# Fitting a helical minibinder to the protease Prp

The site considered here on Prp, a ribosomal processing cysteine protease from Eubacteriales, posed a problem of mixed chemistry. Its helices presented leucine, isoleucine and methionine among small residues, threonines and scattered charges. A binder had to cover the nonpolar surface without stripping water from polar groups that it could not pair.

Target sequence: MTRVRIDKSGLGRDIYITGHCANENSGSAEATLVCAAMTTLAQTIAQNVFDSEDTGDTDIIDVTLRSGQAVISYVTDDDGLNTVVDGICKGFDMLEENYPEYVSCCRSER

Starting sequence of the 88-residue minibinder: NDEEAKEKAEKIVEAAKKQYANILKSLIKRAEEAGGVSKELLEEVVALLILAFEQVLEAIKRAYGPVDTESALEELKELAKSEINEFQ

Modelled complex:
Amino acid sequence: MTRVRIDKSGLGRDIYITGHCANENSGSAEATLVCAAMTTLAQTIAQNVFDSEDTGDTDIIDVTLRSGQAVISYVTDDDGLNTVVDGICKGFDMLEENYPEYVSCCRSER
Amino acid sequence: NDEEAKEKAEKIVEAAKKQYANILKSLIKRAEEAGGVSKELLEEVVALLILAFEQVLEAIKRAYGPVDTESALEELKELAKSEINEFQ
Repeated sequence: MTRVRIDKSGLGRDIYITGHCANENSGSAEATLVCAAMTTLAQTIAQNVFDSEDTGDTDIIDVTLRSGQAVISYVTDDDGLNTVVDGICKGFDMLEENYPEYVSCCRSER
Repeated sequence: NDEEAKEKAEKIVEAAKKQYANILKSLIKRAEEAGGVSKELLEEVVALLILAFEQVLEAIKRAYGPVDTESALEELKELAKSEINEFQ
């Protein structure tokens, strides 16, 4: 199972993705594809965060993308970035709704 | 002002389309590399990501007002169809 946590606090954003990507032990081509989708969504969020940092509106706290763990943590005043990242995060929600055995997504807002 | 908000919304729509196109291409490439993924399963997951993109477009309209989103959506759907047709 892959778990996503999306935390928002003021201008701060933290996205944590933990768990193994799909493998033969998870038992299906379905699990493999869903985990590939999760990985792709995470990588795309990270790229948008890096692109926004170049404009000066975003400060990166941590971006770590490795097998079984992704952390994307930043502070931003870039409304465009927030709109795009929130939209990409809808992908996690759609995957959870249709594949709840592979994806769990939770949010907090402070 | 309305013209400034519309221009910003157009830029954000184009950026979101580009990012979702990259998501779809990368996903399909990873599915090809993994093997054992049927075209039908790929179509199902891609359709979900397109639905997520539709929600992004609606959020942009709510934040910045009316903007042409239909062209971007159709382009992404055509890209997805083309990439899936080439999927082995």

All structures and effects came from computational prediction, and none was measured. Each variant was made from, and compared with, the best design so far, called the template.

## 1. Y20L

Predicted affinity for the Y20L variant went down. In binder helix 1, Y20 had rested against target G87 and I88 and hydrogen-bonded to the G87 backbone. Leucine, shorter and lacking a hydroxyl, kept no steady contact, suggesting that tyrosine's reach and polar tip suited this glycine-bearing surface.

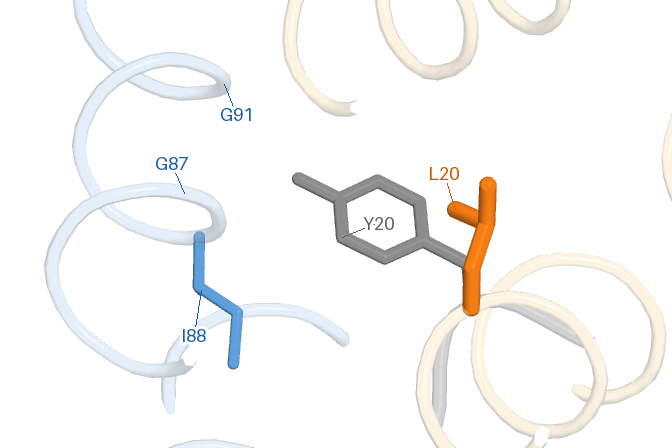
Y20L beside target G87, I88 and G91, with the old side chain gray, the new one orange and target residues blue. Dashes in these pictures mark polar contacts in a single prediction; the text counts only contacts that most of the models share.

## 2. I23K and Y64L

Together, I23K and Y64L produced weaker predicted binding. In helix 1, I23 had touched target T40, L41, T44 and I88, whereas lysine met only the polar T40 and Q43. In helix 2, L64 lost the tyrosine's marginal contacts with target D79, G80 and T83. Lost nonpolar packing was a plausible cause, although neither mutation was isolated.

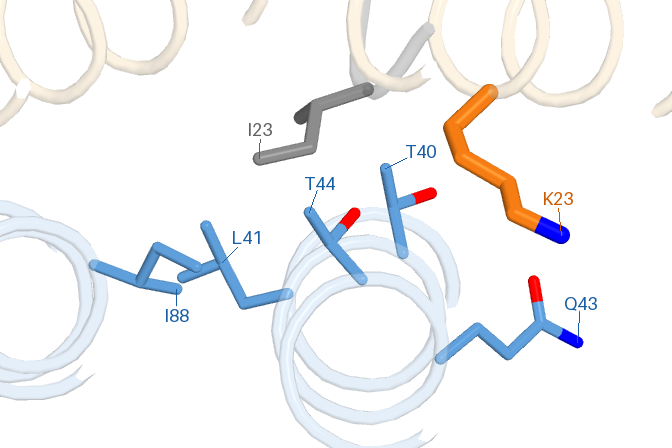
I23K with target T40, L41, Q43, T44 and I88.

## 3. R30M and Q55E

Given R30M and Q55E, modelled binding rose. Methionine in helix 1 preserved contact with target A36 and T39 but gave up arginine's hydrogen bond to Q43. In helix 2, E55 stayed against target K90 and M94 and added a salt bridge to K90. Either charge pairing or a more nonpolar residue 30 could have helped, and both mutations entered the template.

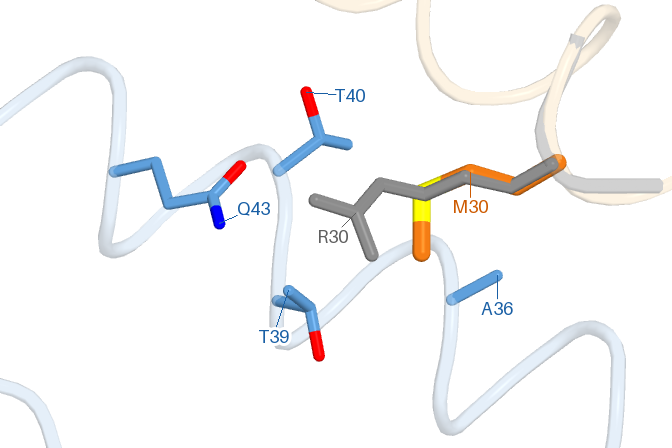
R30M near target A36, T39, T40 and Q43.

## 4. L27F

The L27F variant showed greatly reduced binding in the prediction. Phenylalanine retained this helix 1 position's contacts with target L33, A36 and A37 and added T40. Elsewhere, binder I12, Q19 and L42 lost target G80, I88 and L33, respectively. The larger ring may have shifted the binder out of its close fit.

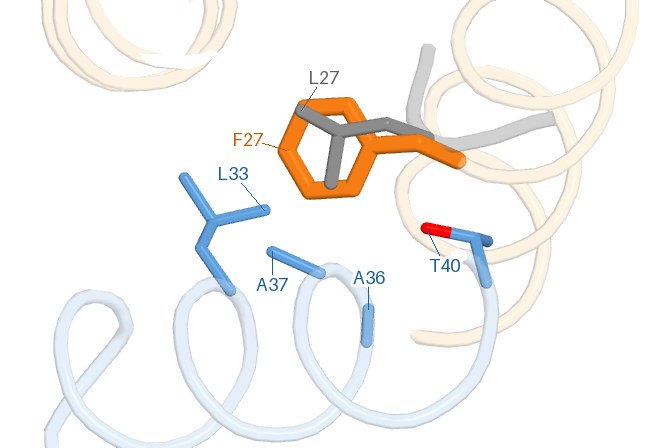
L27F against target L33, A36, A37 and T40.

## 5. I23W

Predicted affinity for the I23W variant fell sharply. Tryptophan hydrogen-bonded to target T40 and the A37 backbone and still touched target L41, but it lost T44 and I88. The new bonds apparently could not compensate for replacing a compact branched side chain with a broad ring.

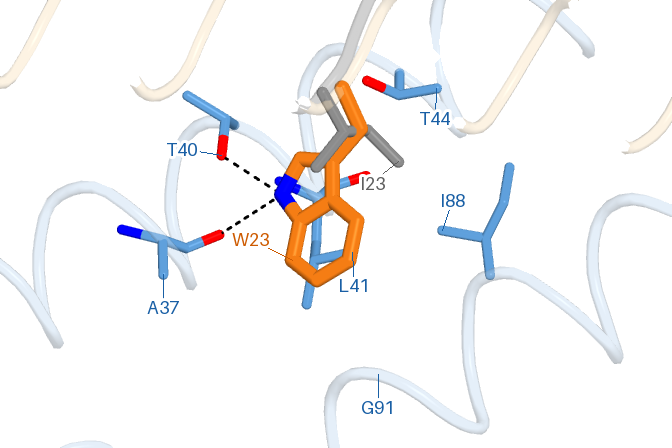
I23W among target A37, T40, L41, T44 and I88.

## 6. L42V and L49M

Combining L42V and L49M produced much weaker computed binding. Both lay in helix 2. Shortening residue 42 left it only grazing target L33, while M49 reached target L41, G91 and L95, where leucine had merely brushed G91. Looser packing at the first position or crowding at the second could have been responsible.

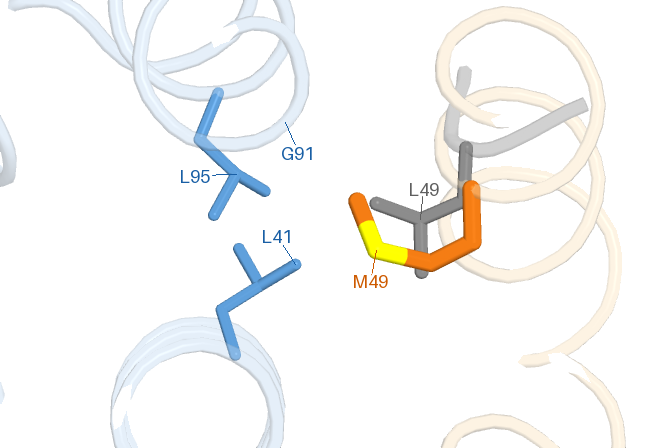
L49M with target L41, G91 and L95.

## 7. Y20H and V45I

With Y20H and V45I, expected binding dropped steeply. Histidine lost the hydrogen bond to the target G87 backbone and scarcely reached I88. In helix 2, I45 kept target L33 and Y99 and added V34. The loss at position 20 echoed Y20L, but extra bulk at 45 may also have contributed.

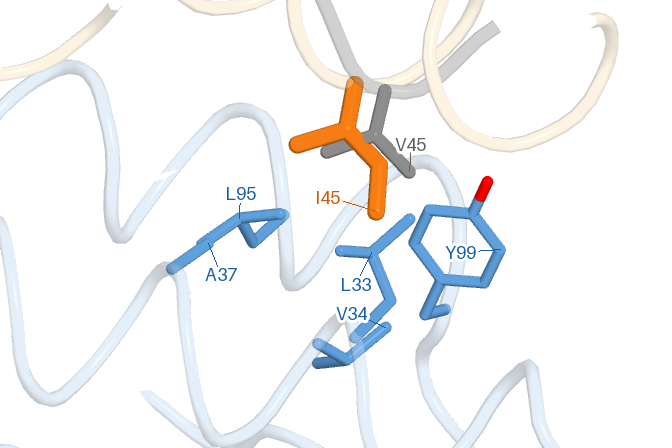
V45I beside target L33, V34 and Y99.

## 8. L41V

The L41V variant showed much poorer predicted binding. Binder L41, in helix 2, had covered target A29, E30 and L33, and the shorter valine no longer reached A29. Binder E44 also came close to target E30, so repulsion between carboxylates may have compounded the lost packing.

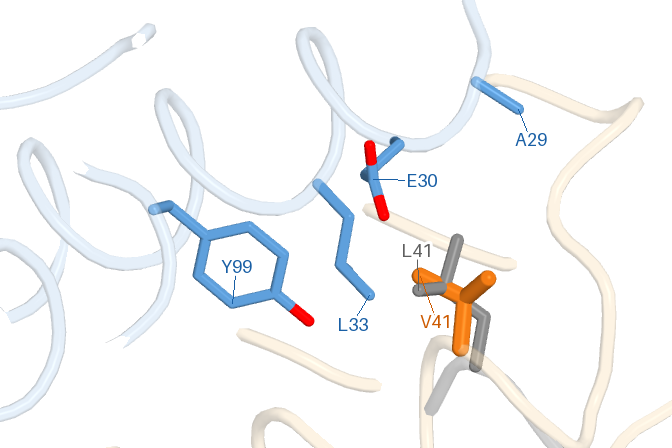
Binder mutation L41V with target A29, E30, L33 and Y99.

## 9. A52M

Computed affinity for the A52M variant went far down. Alanine in helix 2 had sat against target K90, whereas methionine extended to target L41, G91, M94 and L95. Binder Y20 lost its hold on target G87, and binder R62 approached the like-charged target K90. The long side chain probably competed for space that the tyrosine needed.

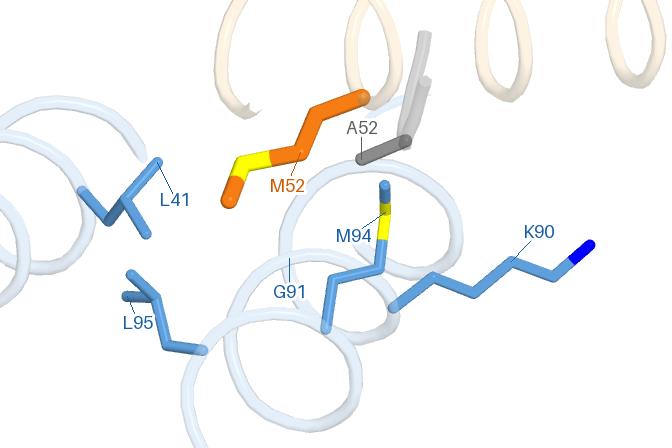
A52M among target L41, K90, G91, M94 and L95.

## 10. I23T

I23T produced weaker modelled binding. Threonine touched target T40 and hydrogen-bonded to T44, but gave up target L41 and I88. Although branched like isoleucine, it was presumably too short and polar to engage those hydrophobic side chains.

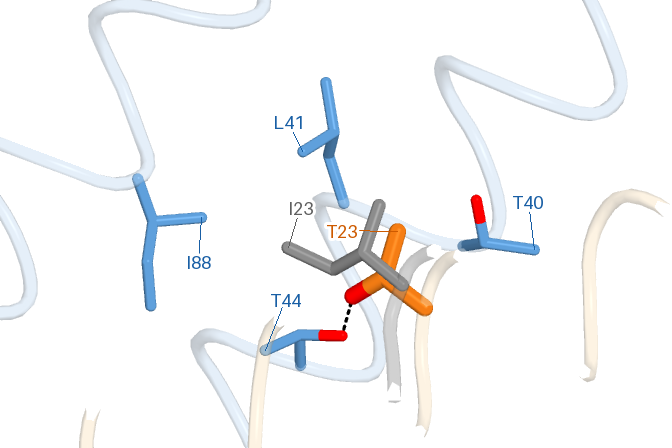
I23T near target T40, L41, T44 and I88.

## 11. G35E and A63Q

Given G35E and A63Q, predicted binding rose. Neither original residue had made steady contact. E35, in the binder's loop, now grazed target A29, and Q63, in helix 2, brushed target D79 and T83. Binder L49 also gained contact with target L41. These small changes did not clearly explain the improvement, and both mutations were carried forward.

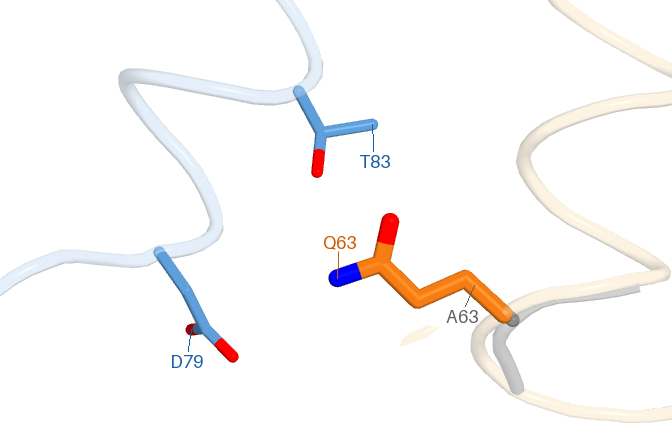
A63Q beside target D79 and T83.

## 12. Y20E and S26D

The variant with Y20E and S26D showed greatly reduced computed binding. Glutamate kept none of the tyrosine's contacts with target G87 and I88, while D26 in helix 1 touched target T40 as serine had. Binder I12 also lost target G80 and T83. Removal of the ring was a likely cause, though the added negative charges may have carried their own cost.

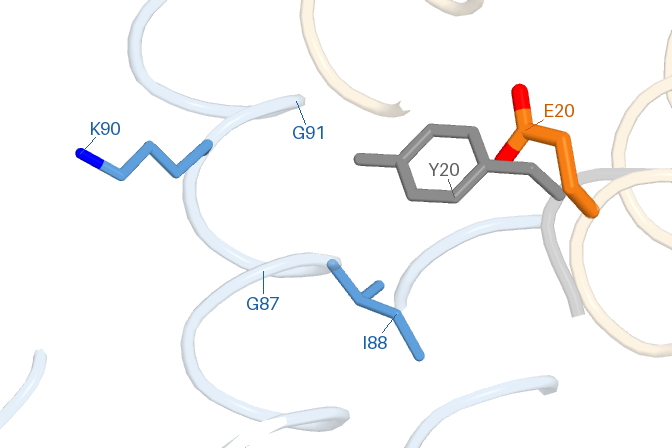
Y20E with target G87, I88, K90 and G91.

## 13. I23L

Predicted affinity for the I23L variant fell a long way. Leucine retained target T40 and L41 but lost T44 and I88. Since the two side chains are isomers of similar hydrophobicity, the result pointed to shape, with isoleucine's branch near the backbone apparently letting it span both target helices.

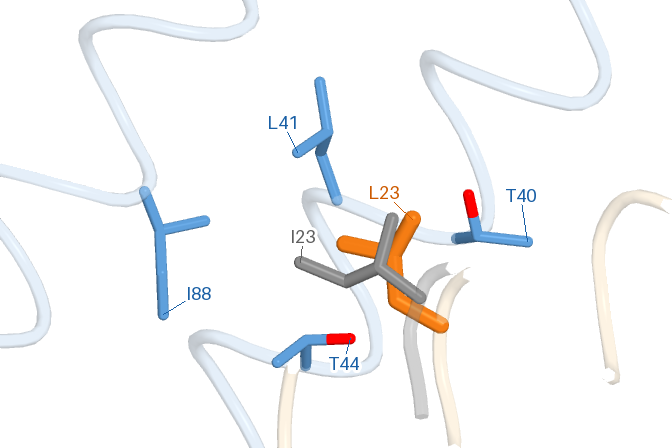
I23L against target T40, L41, T44 and I88.

## 14. Y20K and E44M

Y20K with E44M produced far weaker predicted binding. The binder could not be placed reliably, so no new contacts could be assigned. E44 in helix 2 had only skimmed target Y99, making the loss of Y20 from target G87 and I88 the likelier, though unproven, explanation.

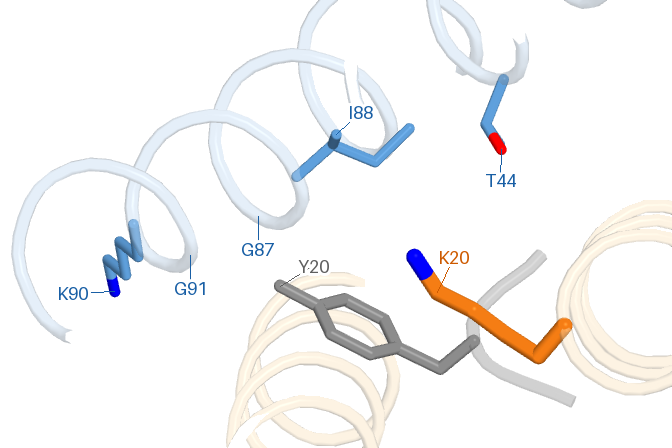
Y20K with target T44, G87, I88, K90 and G91.

## 15. S26A

With S26A, modelled binding stayed about level. Alanine lay against target T40 just as serine had, suggesting that the hydroxyl contributed little. The template kept S26.

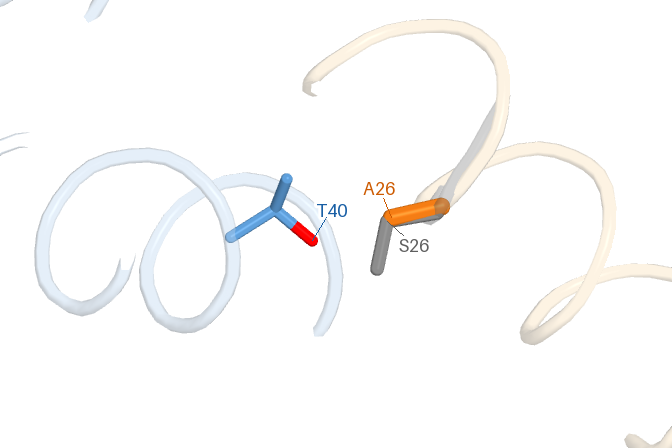
S26A next to target T40.

## 16. Q19A

The Q19A variant showed greatly improved predicted binding. Glutamine in helix 1 had touched target T44, N48 and I88 and hydrogen-bonded to N48, whereas alanine kept only I88. The contacts alone did not explain the gain. Alanine may have relieved crowding, stabilized the helix or avoided the cost of immobilizing a polar side chain. Q19A joined the template.

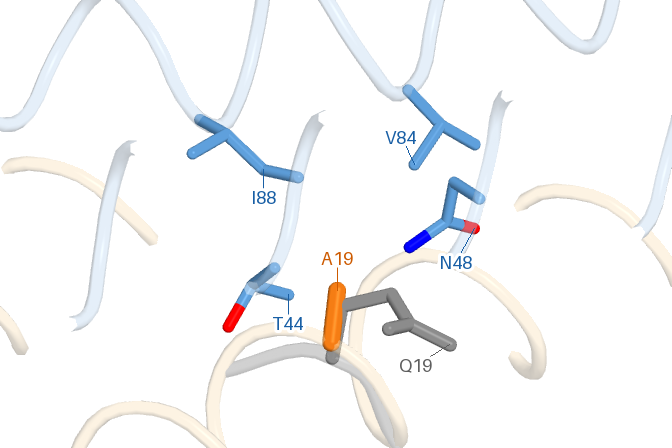
Q19A among target T44, N48, V84 and I88.

## 17. L49Y and Y64H

Expected affinity for the variant carrying L49Y and Y64H went down. Y49 kept target L41 and added hydrogen bonds to T40 and the A37 backbone. H64 retained the tyrosine's hydrogen bond to target T83 but lost the one to D79. That loss, or the bulk at position 49, may have outweighed the new bonds.

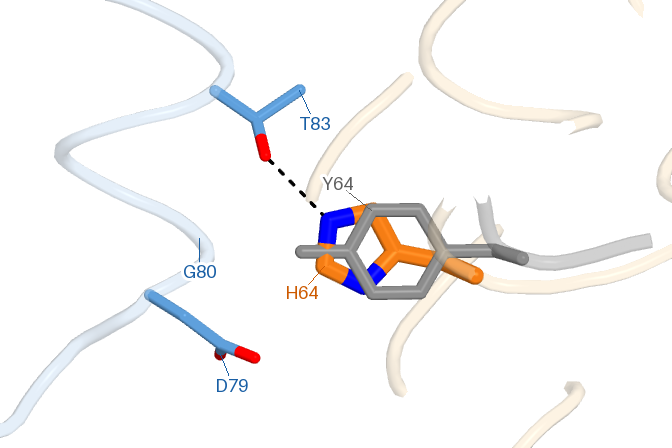
Y64H beside target D79, G80 and T83.

## 18. V45A

V45A produced weaker computed binding. Alanine still touched target L33 but fell short of Y99, and binder L42, L49 and L51 lost target L33, L41 and M94, respectively. Valine therefore seemed to support packing along helix 2.

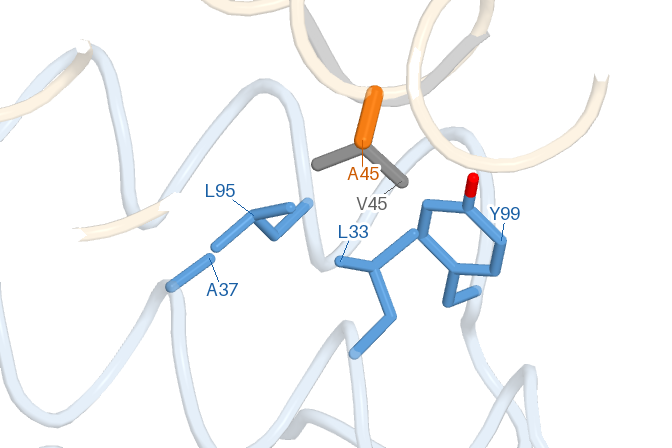
V45A with target L33, A37, L95 and Y99.

## 19. M30R and L48E

Given M30R and L48E, predicted binding remained essentially level. Arginine regained its hydrogen bond to target Q43 but lost T39. In helix 2, E48 exchanged leucine's contact with target Y99 for a hydrogen bond to N98. The two effects may have been small or may have cancelled, and the template was unchanged.

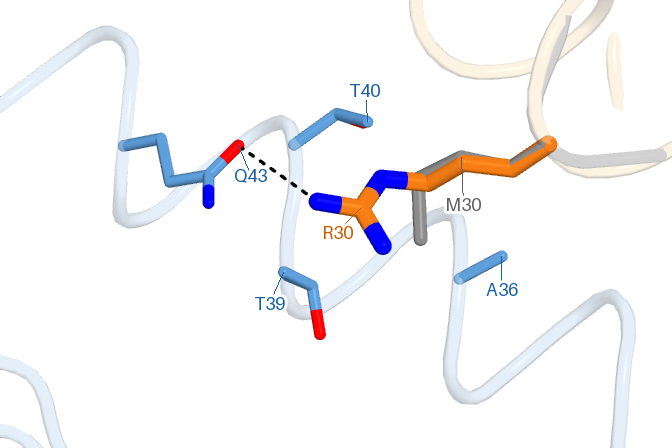
M30R near target A36, T39, T40 and Q43.

## The resulting design and the preferences of the site

The best design was variant 16, carrying Q19A, R30M, G35E, Q55E and A63Q. Its interface was modelled with confidence, and its predicted binding was far better than that of the starting design.

Final sequence: NDEEAKEKAEKIVEAAKKAYANILKSLIKMAEEAEGVSKELLEEVVALLILAFEEVLEAIKRQYGPVDTESALEELKELAKSEINEFQ

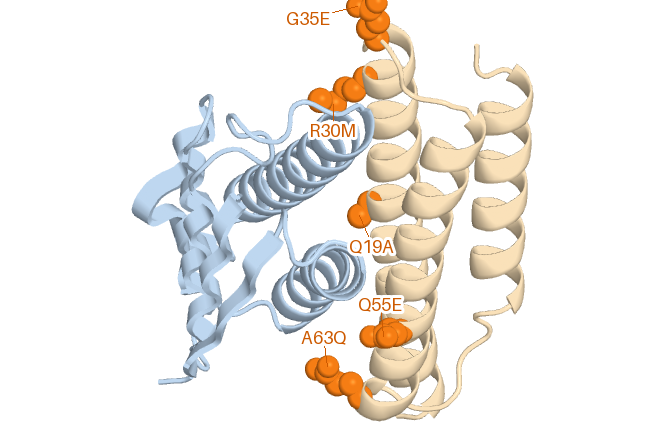
The final complex, with the target pale blue, the binder pale orange and side chains that differ from the start as orange spheres.

The predictions favored a closely fitted, largely nonpolar interface. In binder helix 1, this meant tyrosine at 20 to bond with the backbone of target G87 and G91, isoleucine at 23 to span target T40, L41, T44 and I88, and leucine at 27 against target L33, A36 and A37. In helix 2, it meant keeping binder L41, V45 and probably L42 around target L33, with a small residue at 52. Alanine was strongly preferred to glutamine at 19, while 26 accepted serine or alanine. M30 with E55, and E35 with Q63, were supported only as pairs.

The predictions argued against replacing binder Y20 or I23, enlarging residues 27 or 52, and shortening 41 or 45. Additional contacts or hydrogen bonds were a poor guide to predicted affinity when they came at the expense of the existing fit.